Client: The target is a DUF507 family protein from Chloroflexota: MPFYTVNLDPILEELDIPMIKSARIEVDRYIQEILGTIDADSETVWPLLHEKLQDPVWAEDFKKQLKAKWDARDWRKGLLS

The starting antibody Fv is: VH: QVQLQESGPGLVAPSQSLSITCTVSGFSVALSVVNWVRQPPGKGLEWLGMIYGFGKTAYNSALKSRLSISKDNSKSQVFLKMNSLHTDDTARYYCARSGDFSADYWGQGTTVTVSS VL: DIVLTQSPASLSASVGETVTITCRASGNVDDNLAWYQQKQGKSPQLLVYYADDLADGVPSRFSGSGSGTQYSLKINSLQPDDFGSYYCQHNLSGTVTFGGGTKLEIK

Predicted structure:
């Protein structure tokens, strides 16, 4: 479980991303894609993300990337159900 | 090991302000969400508010006008301030760290009695 | 705001019995629901998070279930140490709500 995503609730709300278990799992996957980590645990991912989010320019680009990845997910789920 | 400990004034007069300190060890307040929860004698749990690792706060809407939560990352401390106390604010006050979607570690709580 | 209604408000049961406590939400909470145990004079302790995930160290005789607006905590084979109060909790986007609690008394 990507327990660190509770720290991102203000961002998830801003981006209109549901704060439910399935969404948090996908958000962690997208965050790891953005950061370039591979199957990292929360104790690795969250400190790194937190540090990068201190840069406002990086943070705005991160939000755009996360929203884009989230919005693209619907076609995949629609094809499977 | 994760620990949280509340320290407060014990007895406070009505109309005055309450200040409680949560001192933590075993985790970083800069990286964590910390909650404040209270429990009046014989009653249930009432969430007061939280502070995110980034310092953003959220509050119980019914109490928001009287509450302020802040922290000092370097001292590993989180602070609760509540203004304009009433006798109804008599309760045990807890701080708790949020973990896997829920508060997984709680302090032992500190009792505050609001009485003249 | 989501309101959580717990039932029953109190119950008594014997050691070895199975009990179920319910939590009804005023709107869909999408499994963002936790259960806490509070023994007399102690701090609350997390039992279940995300509707049905057991917290570390919680005995498997505790289980959570439900979805949408209806959730339950089941305690199999009650032990003397299980008496106390139980609370459900919803948390979403900086908003946290507790149910009113259920007091479990062991006969």
């Amino acid at each position: 479980m990507p327990f660190y995503t509770v720290n991102l609730d203000p961002i998830l709300e801003e981006l209109d991303i549901p704060m439910i278990k399935s969404a948090r799992i996908e958000v962690d996957r997208y965050i790891q894609e953005i950061l370039g980590t591979i199957d990292a645990d929360s104790e690795t991912v969250w400190p790194l993300l937190h540090e990068k989010l201190q840069d406002p320019v990086w943070a705005e680009d991160f939000k755009k990337q996360l929203k884009a990845k989230w919005d693209a997910r619907d076609w995949r789920k629609g094809l499977l159900s | 090991q994760v620990q949280l400990q509340e320290s407060g004034p014990g007895l406070v007069a009505p109309s005055q302000s309450l200040s409680i300190t949560c001192t933590v060890s075993g985790f970083s307040v800069a990286l964590s969400v910390v909650n404040w929860v209270r429990q009046p004698p014989g009653k249930g749990l009432e969430w007061l508010g939280m502070i995110y690792g980034f310092g953003k706060t959220a509050y119980n809407s019914a109490l928001k006008s009287r509450l302020s939560i802040s922290k000092d990352n370097s001292k590993s401390q989180v602070f609760l301030k509540m203004n304009s106390l009433h006798t109804d604010d008599t309760a045990r006050y807890y701080c708790a760290r949020s973990g896997d979607f829920s508060a997984d570690y709680w302090g032992q709580g500190t009792t505050v009695t609001v009485s003249s | 705001d989501i309101v959580l209604t717990q039932s029953p408000a109190s119950l008594s049961a014997s050691v070895g019995e199975t009990v179920t406590i319910t939590c009804r939400a005023s709107g869909n909470v999408d499994d963002n629901l936790a259960w806490y145990q509070q023994k007399q004079g102690k701090s609350p302790q997390l039992l279940v998070y995300y509707a049905d995930d057991l917290a570390d160290g919680v005995p498997s005789r505790f289980s959570g279930s439900g979805s949408g607006t209806q959730y339950s905590l089941k305690i199999n084979s009650l032990q003397p140490d299980d008496f106390g109060s139980y609370y459900c909790q919803h948390n979403l986007s900086g908003t946290v709500t507790f149910g009113g609690g259920t007091k479990l008394e062991i006969k």

Where does it sit?

Consultant: The structures are computed, and every outcome is a predicted shift in binding rather than a measurement. Numbering runs sequentially along each chain, and residues without a VH or VL label belong to the target.

VH L31 and VH F54 cover a helical patch of W46, P47, H50 and L53. VH V33, VH Y52 and VH K56 lie along V6, N7, D9 and P10, while CDR-H3 reaches M1, F3 and R24. VL meets E13 and the loop from M19 to K21.

Client: What happens in the first trial, with VH V33->F and VL D53->S?

Consultant: Predicted affinity falls sharply, so the start remains the working design. VH V33 in CDR-H1 rests against V6 and N7, and VL D53 in CDR-L2 forms a salt bridge with K21. The variant cannot be placed reliably on the target, so its contacts are unknown. Crowding by the ring and loss of the charge pair are both plausible causes.

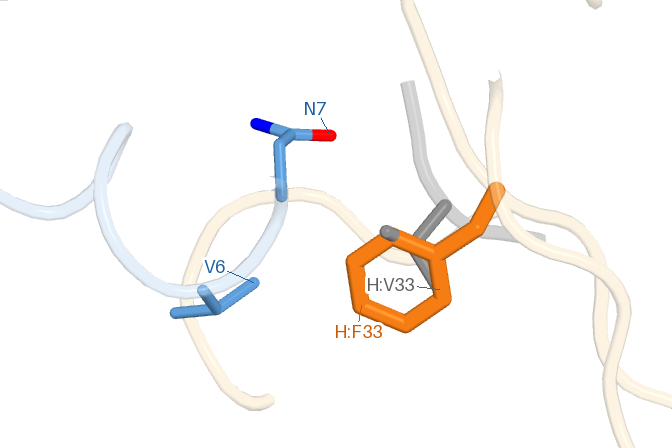
VH V33->F beside target V6 and N7, with the old side chain gray, the new one orange and target residues blue. In every panel, a dashed line is a polar contact in that particular model; some don't hold up in repeat predictions, and the text doesn't count them.

Client: What about VH G53->A with VH G99->R?

Consultant: The pair raises predicted affinity, and both enter the working design. Each glycine only grazes the target. In CDR-H2, VH A53 now sets its methyl against N7, and in CDR-H3, VH R99 lies against F3 and forms a salt bridge with E43. Arginine's long stem suits an aromatic neighbour and its charged tip suits an acid, but either change could supply the gain. VL L92 meanwhile loses contact with M19.

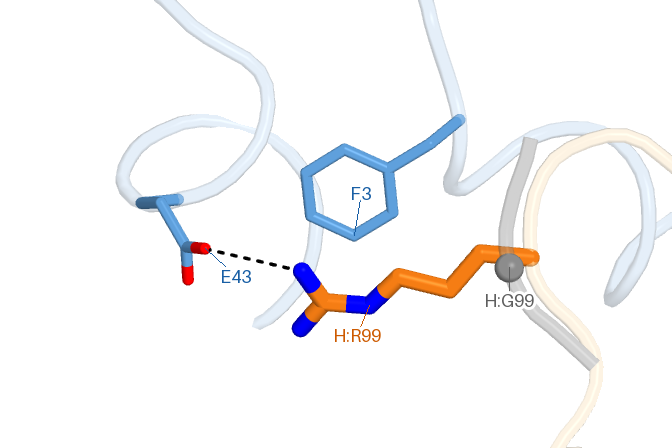
VH G99->R with target F3 and E43.

Client: How does VH D100->N fare?

Consultant: Predicted affinity holds about level, and the aspartate stays. This CDR-H3 residue touches F3 and hydrogen bonds to its backbone. Asparagine, similar in shape but neutral, keeps the touch without the bond, suggesting that neither that bond nor the charge matters much.

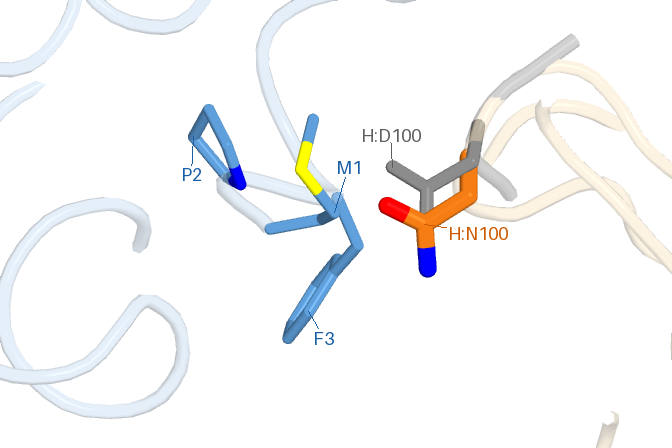
VH D100->N with target M1, P2 and F3.

Client: And VH K56->H, in CDR-H2?

Consultant: There is little change in predicted affinity, so the working design keeps lysine. Both side chains lean on P10. Nearby, VH Y52 gains V6 and the VH A53 backbone bonds to N7, while VH V33 leaves V6 and N7 and VL N32 loses its bond to the M19 backbone. These shifts may roughly cancel.

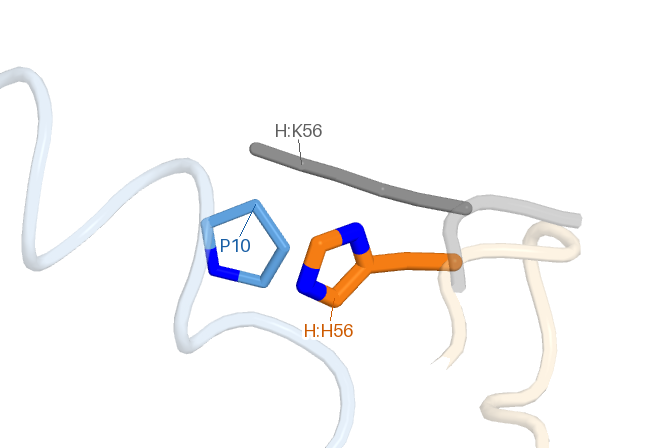
VH K56->H beside target P10.

Client: What does VL G94->L do?

Consultant: Predicted affinity rises, and the leucine is carried forward. Glycine at this CDR-L3 position has no lasting contact, whereas leucine reaches D9, E13 and M19. It probably helps by covering the methionine and the carbon portions of the two acidic side chains. The gain comes despite VH D100 losing its hydrogen bond to F3.

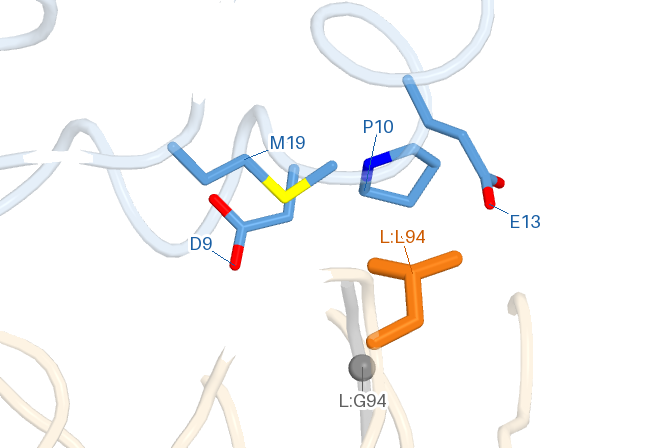
VL G94->L among target D9, P10, E13 and M19.

Client: Suppose VH F54->L comes together with VH F101->P?

Consultant: Together they lift predicted affinity, and both join the working design. VH F54 in CDR-H2 lies against W46, H50 and L53, but leucine only brushes I11, H50, L53 and Q54. In CDR-H3, proline keeps the contacts that phenylalanine has with V6 and R24. The contacts do not explain the gain. Proline may stiffen the loop in a useful shape, though this trial cannot separate the two changes.

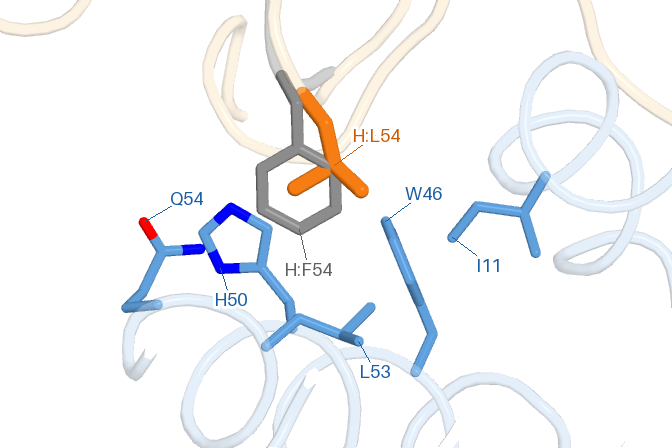
VH F54->L with target I11, W46, H50, L53 and Q54.

Client: What comes of VH L31->F plus VH Y52->R?

Consultant: Predicted affinity falls, and neither is kept. In CDR-H1, phenylalanine retains leucine's contacts with W46, P47 and H50 and the backbone bond to W46. In CDR-H2, arginine stays on P10 and replaces tyrosine's packing against D9 with a salt bridge. Elsewhere, VH V33 loses N7 and VL N32 loses its bond to M19. An exposed charge pair may not repay the cost of shedding water, but the bulkier VH F31 could also be responsible.

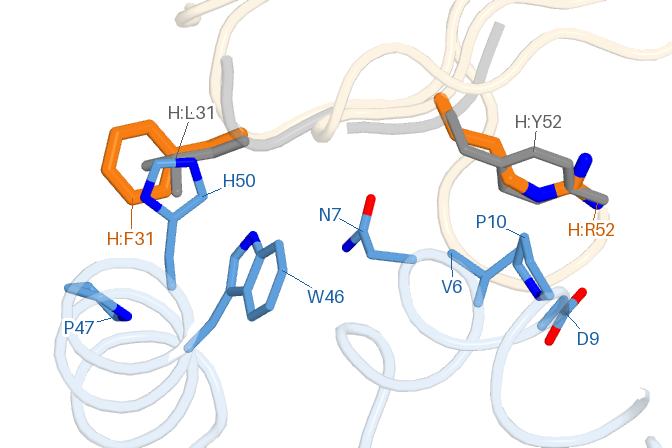
VH L31->F and VH Y52->R with target V6, N7, D9, P10, W46, P47 and H50.

Client: How about VH L31->N and VH D100->V?

Consultant: This trial lowers predicted affinity, leaving the working design as it is. Asparagine still touches W46 and hydrogen bonds to H50, but it gives up P47, and its backbone bond moves from W46 to N7. Valine keeps F3 but lacks the aspartate's contact with M1. VH V33 also comes away from V6 and N7, and VH R99 from F3. A polar amide may suit this patch of rings poorly, although its effect is not isolated.

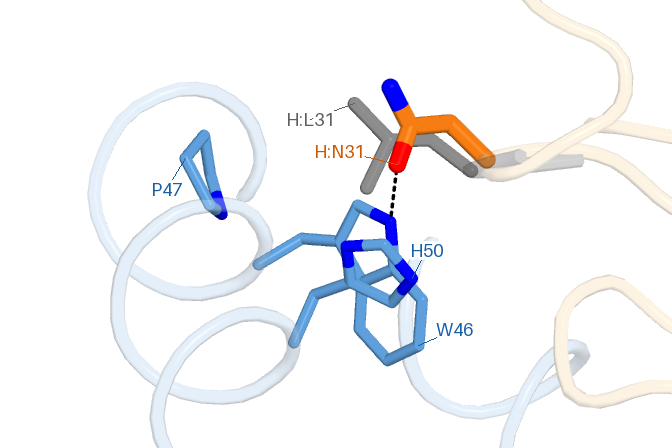
VH L31->N facing target W46, P47 and H50.

Client: And VH A53->V with VH R99->Y?

Consultant: The fall in predicted affinity is large, and both are dropped. Valine adds W46 to alanine's contact with N7. Tyrosine touches F3, as does the arginine, whose E43 salt bridge is no longer evident in the working design. VH V33 and VH P101 both lose V6. A branched side chain or a rigid ring might push the loops out of position, but which change does the harm is unclear.

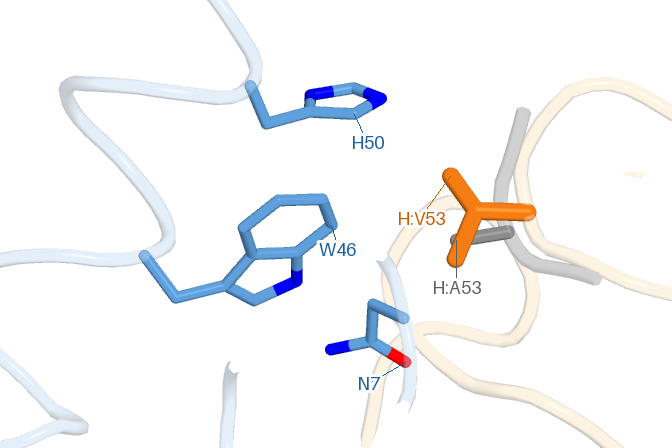
VH A53->V near target N7, W46 and H50.

Client: What follows from VH P101->M and VL L94->V?

Consultant: Predicted affinity goes down, so proline and leucine stay. Methionine meets V6 and R24 just as proline does. The shorter valine holds only D9, giving up E13 and M19. Lost reach is a reasonable explanation, though removing proline's constraint on the backbone could contribute.

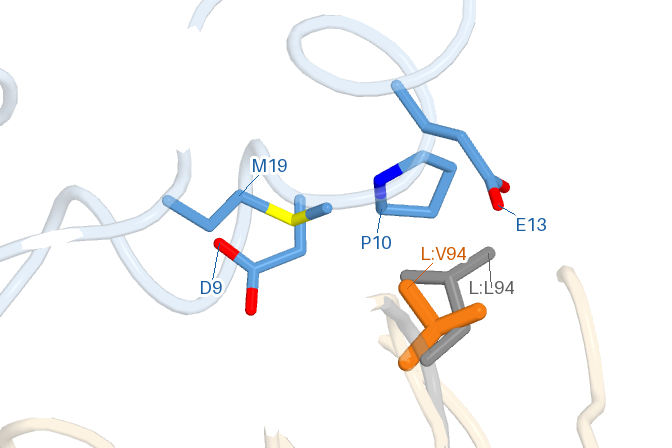
VL L94->V with target D9, P10, E13 and M19.

Client: What does VH D100->N do in the present working design?

Consultant: Again predicted affinity hardly moves, and the change is not adopted. Aspartate now touches M1 and F3, while asparagine touches only F3. That contact with M1 therefore looks dispensable.

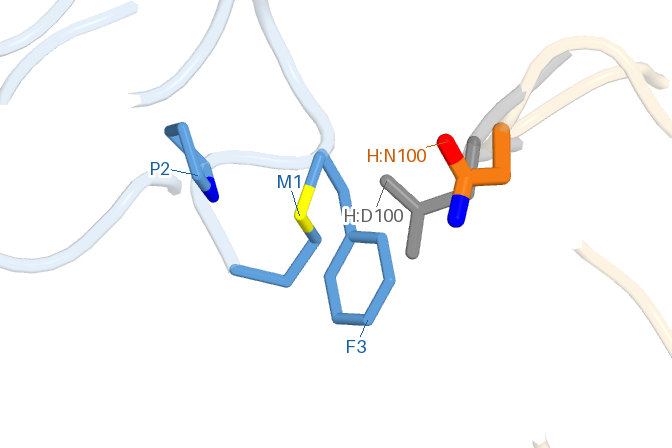
VH D100->N beside target M1, P2 and F3.

Client: And VH K56->M combined with VH D100->L?

Consultant: They leave predicted affinity about the same, and the working design stands. Methionine takes over lysine's contact with P10, and leucine keeps F3 while losing M1. Both changes replace a charge with a nonpolar side chain, so neither charge seems essential, unless opposing effects cancel.

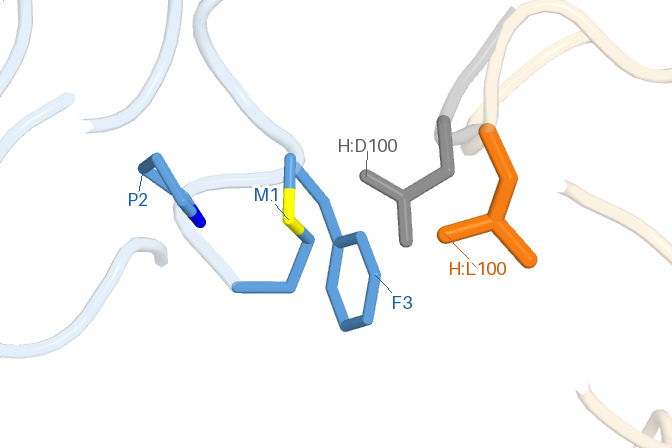
VH D100->L with target M1, P2 and F3.

Client: How do VH L31->A and VH D100->M compare with the working design?

Consultant: Predicted affinity is essentially unchanged, and neither is carried forward. Alanine keeps the backbone bond to W46 and still meets W46 and H50, but not P47. Methionine holds F3 without M1, while VH V33 loses V6 and VH R99 loses F3. Either those contacts are worth little or methionine compensates in a way the contacts do not show.

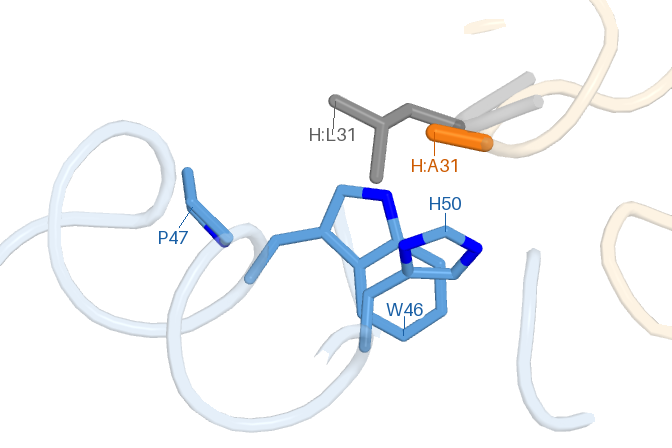
VH L31->A with target W46, P47 and H50.

Client: What about VH L31->I alone?

Consultant: That lowers predicted affinity, so leucine remains. Isoleucine preserves the backbone bond and the contacts with W46 and H50, and loses P47. Alanine loses P47 too, with no net penalty in its paired trial, so that loss is an incomplete explanation. Isoleucine branches right beside the backbone, which may fit this site less comfortably.

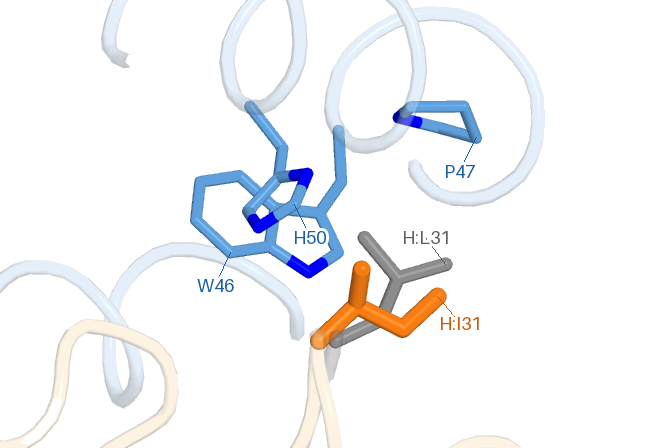
VH L31->I with target W46, P47 and H50.

Client: And VH L31->I together with VL Y50->S?

Consultant: Predicted affinity falls here too, and both are set aside. Isoleucine again misses P47. VL Y50 in CDR-L2 lies against M1 and K21 and hydrogen bonds to R24, whereas the small serine makes no consistent contact. VH V33 also loses V6, VH A53 loses N7 and VH R99 loses F3. The tyrosine looks useful, but isoleucine is unfavorable by itself, so the serine's cost is uncertain.

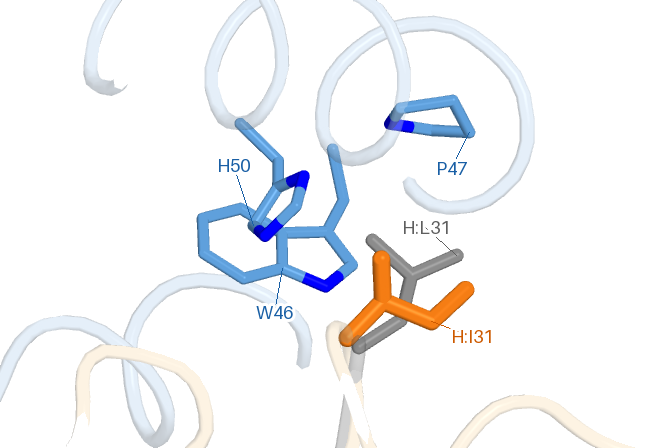
VH L31->I beside target W46, P47 and H50.

Client: Which design comes out best overall?

Consultant: The one carrying VH G53->A, VH F54->L, VH G99->R, VH F101->P and VL G94->L. Its predicted affinity is far above that of the start, and its interface is modelled with confidence.

Its sequence is: VH: QVQLQESGPGLVAPSQSLSITCTVSGFSVALSVVNWVRQPPGKGLEWLGMIYALGKTAYNSALKSRLSISKDNSKSQVFLKMNSLHTDDTARYYCARSRDPSADYWGQGTTVTVSS VL: DIVLTQSPASLSASVGETVTITCRASGNVDDNLAWYQQKQGKSPQLLVYYADDLADGVPSRFSGSGSGTQYSLKINSLQPDDFGSYYCQHNLSLTVTFGGGTKLEIK

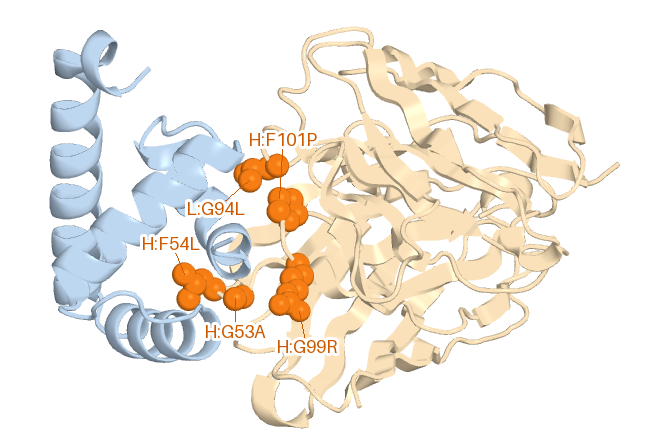
The whole final complex, with the target pale blue, the binder pale orange and side chains that differ from the start as orange spheres.

Client: So what does this target want from a binder?

Consultant: The predictions favor side chains that reach the target where glycines scarcely do. The clearest case is leucine at VL 94, long enough to span D9, E13 and M19. Two pairs are also favored: a small alanine at VH 53 against N7 with arginine at VH 99 against F3, and leucine at VH 54 with proline at VH 101, the latter against V6 and R24.

Around these, the modelled interface rests on VH L31 against W46, P47 and H50, compact VH V33 against V6 and N7, and aromatic VH Y52 over D9 and P10. VL Y50 and acidic VL D53 hold the region around K21. VH 56 and VH 100 appear tolerant, with little to gain from the side chains tried.

The predictions argue against isoleucine at VH 31. With less certainty, because the changes come in pairs, they also disfavor phenylalanine or asparagine there, extra bulk at VH 33 or VH 53, arginine at VH 52, tyrosine at VH 99, methionine at VH 101, a shorter side chain at VL 94, and serine at VL 50 or VL 53.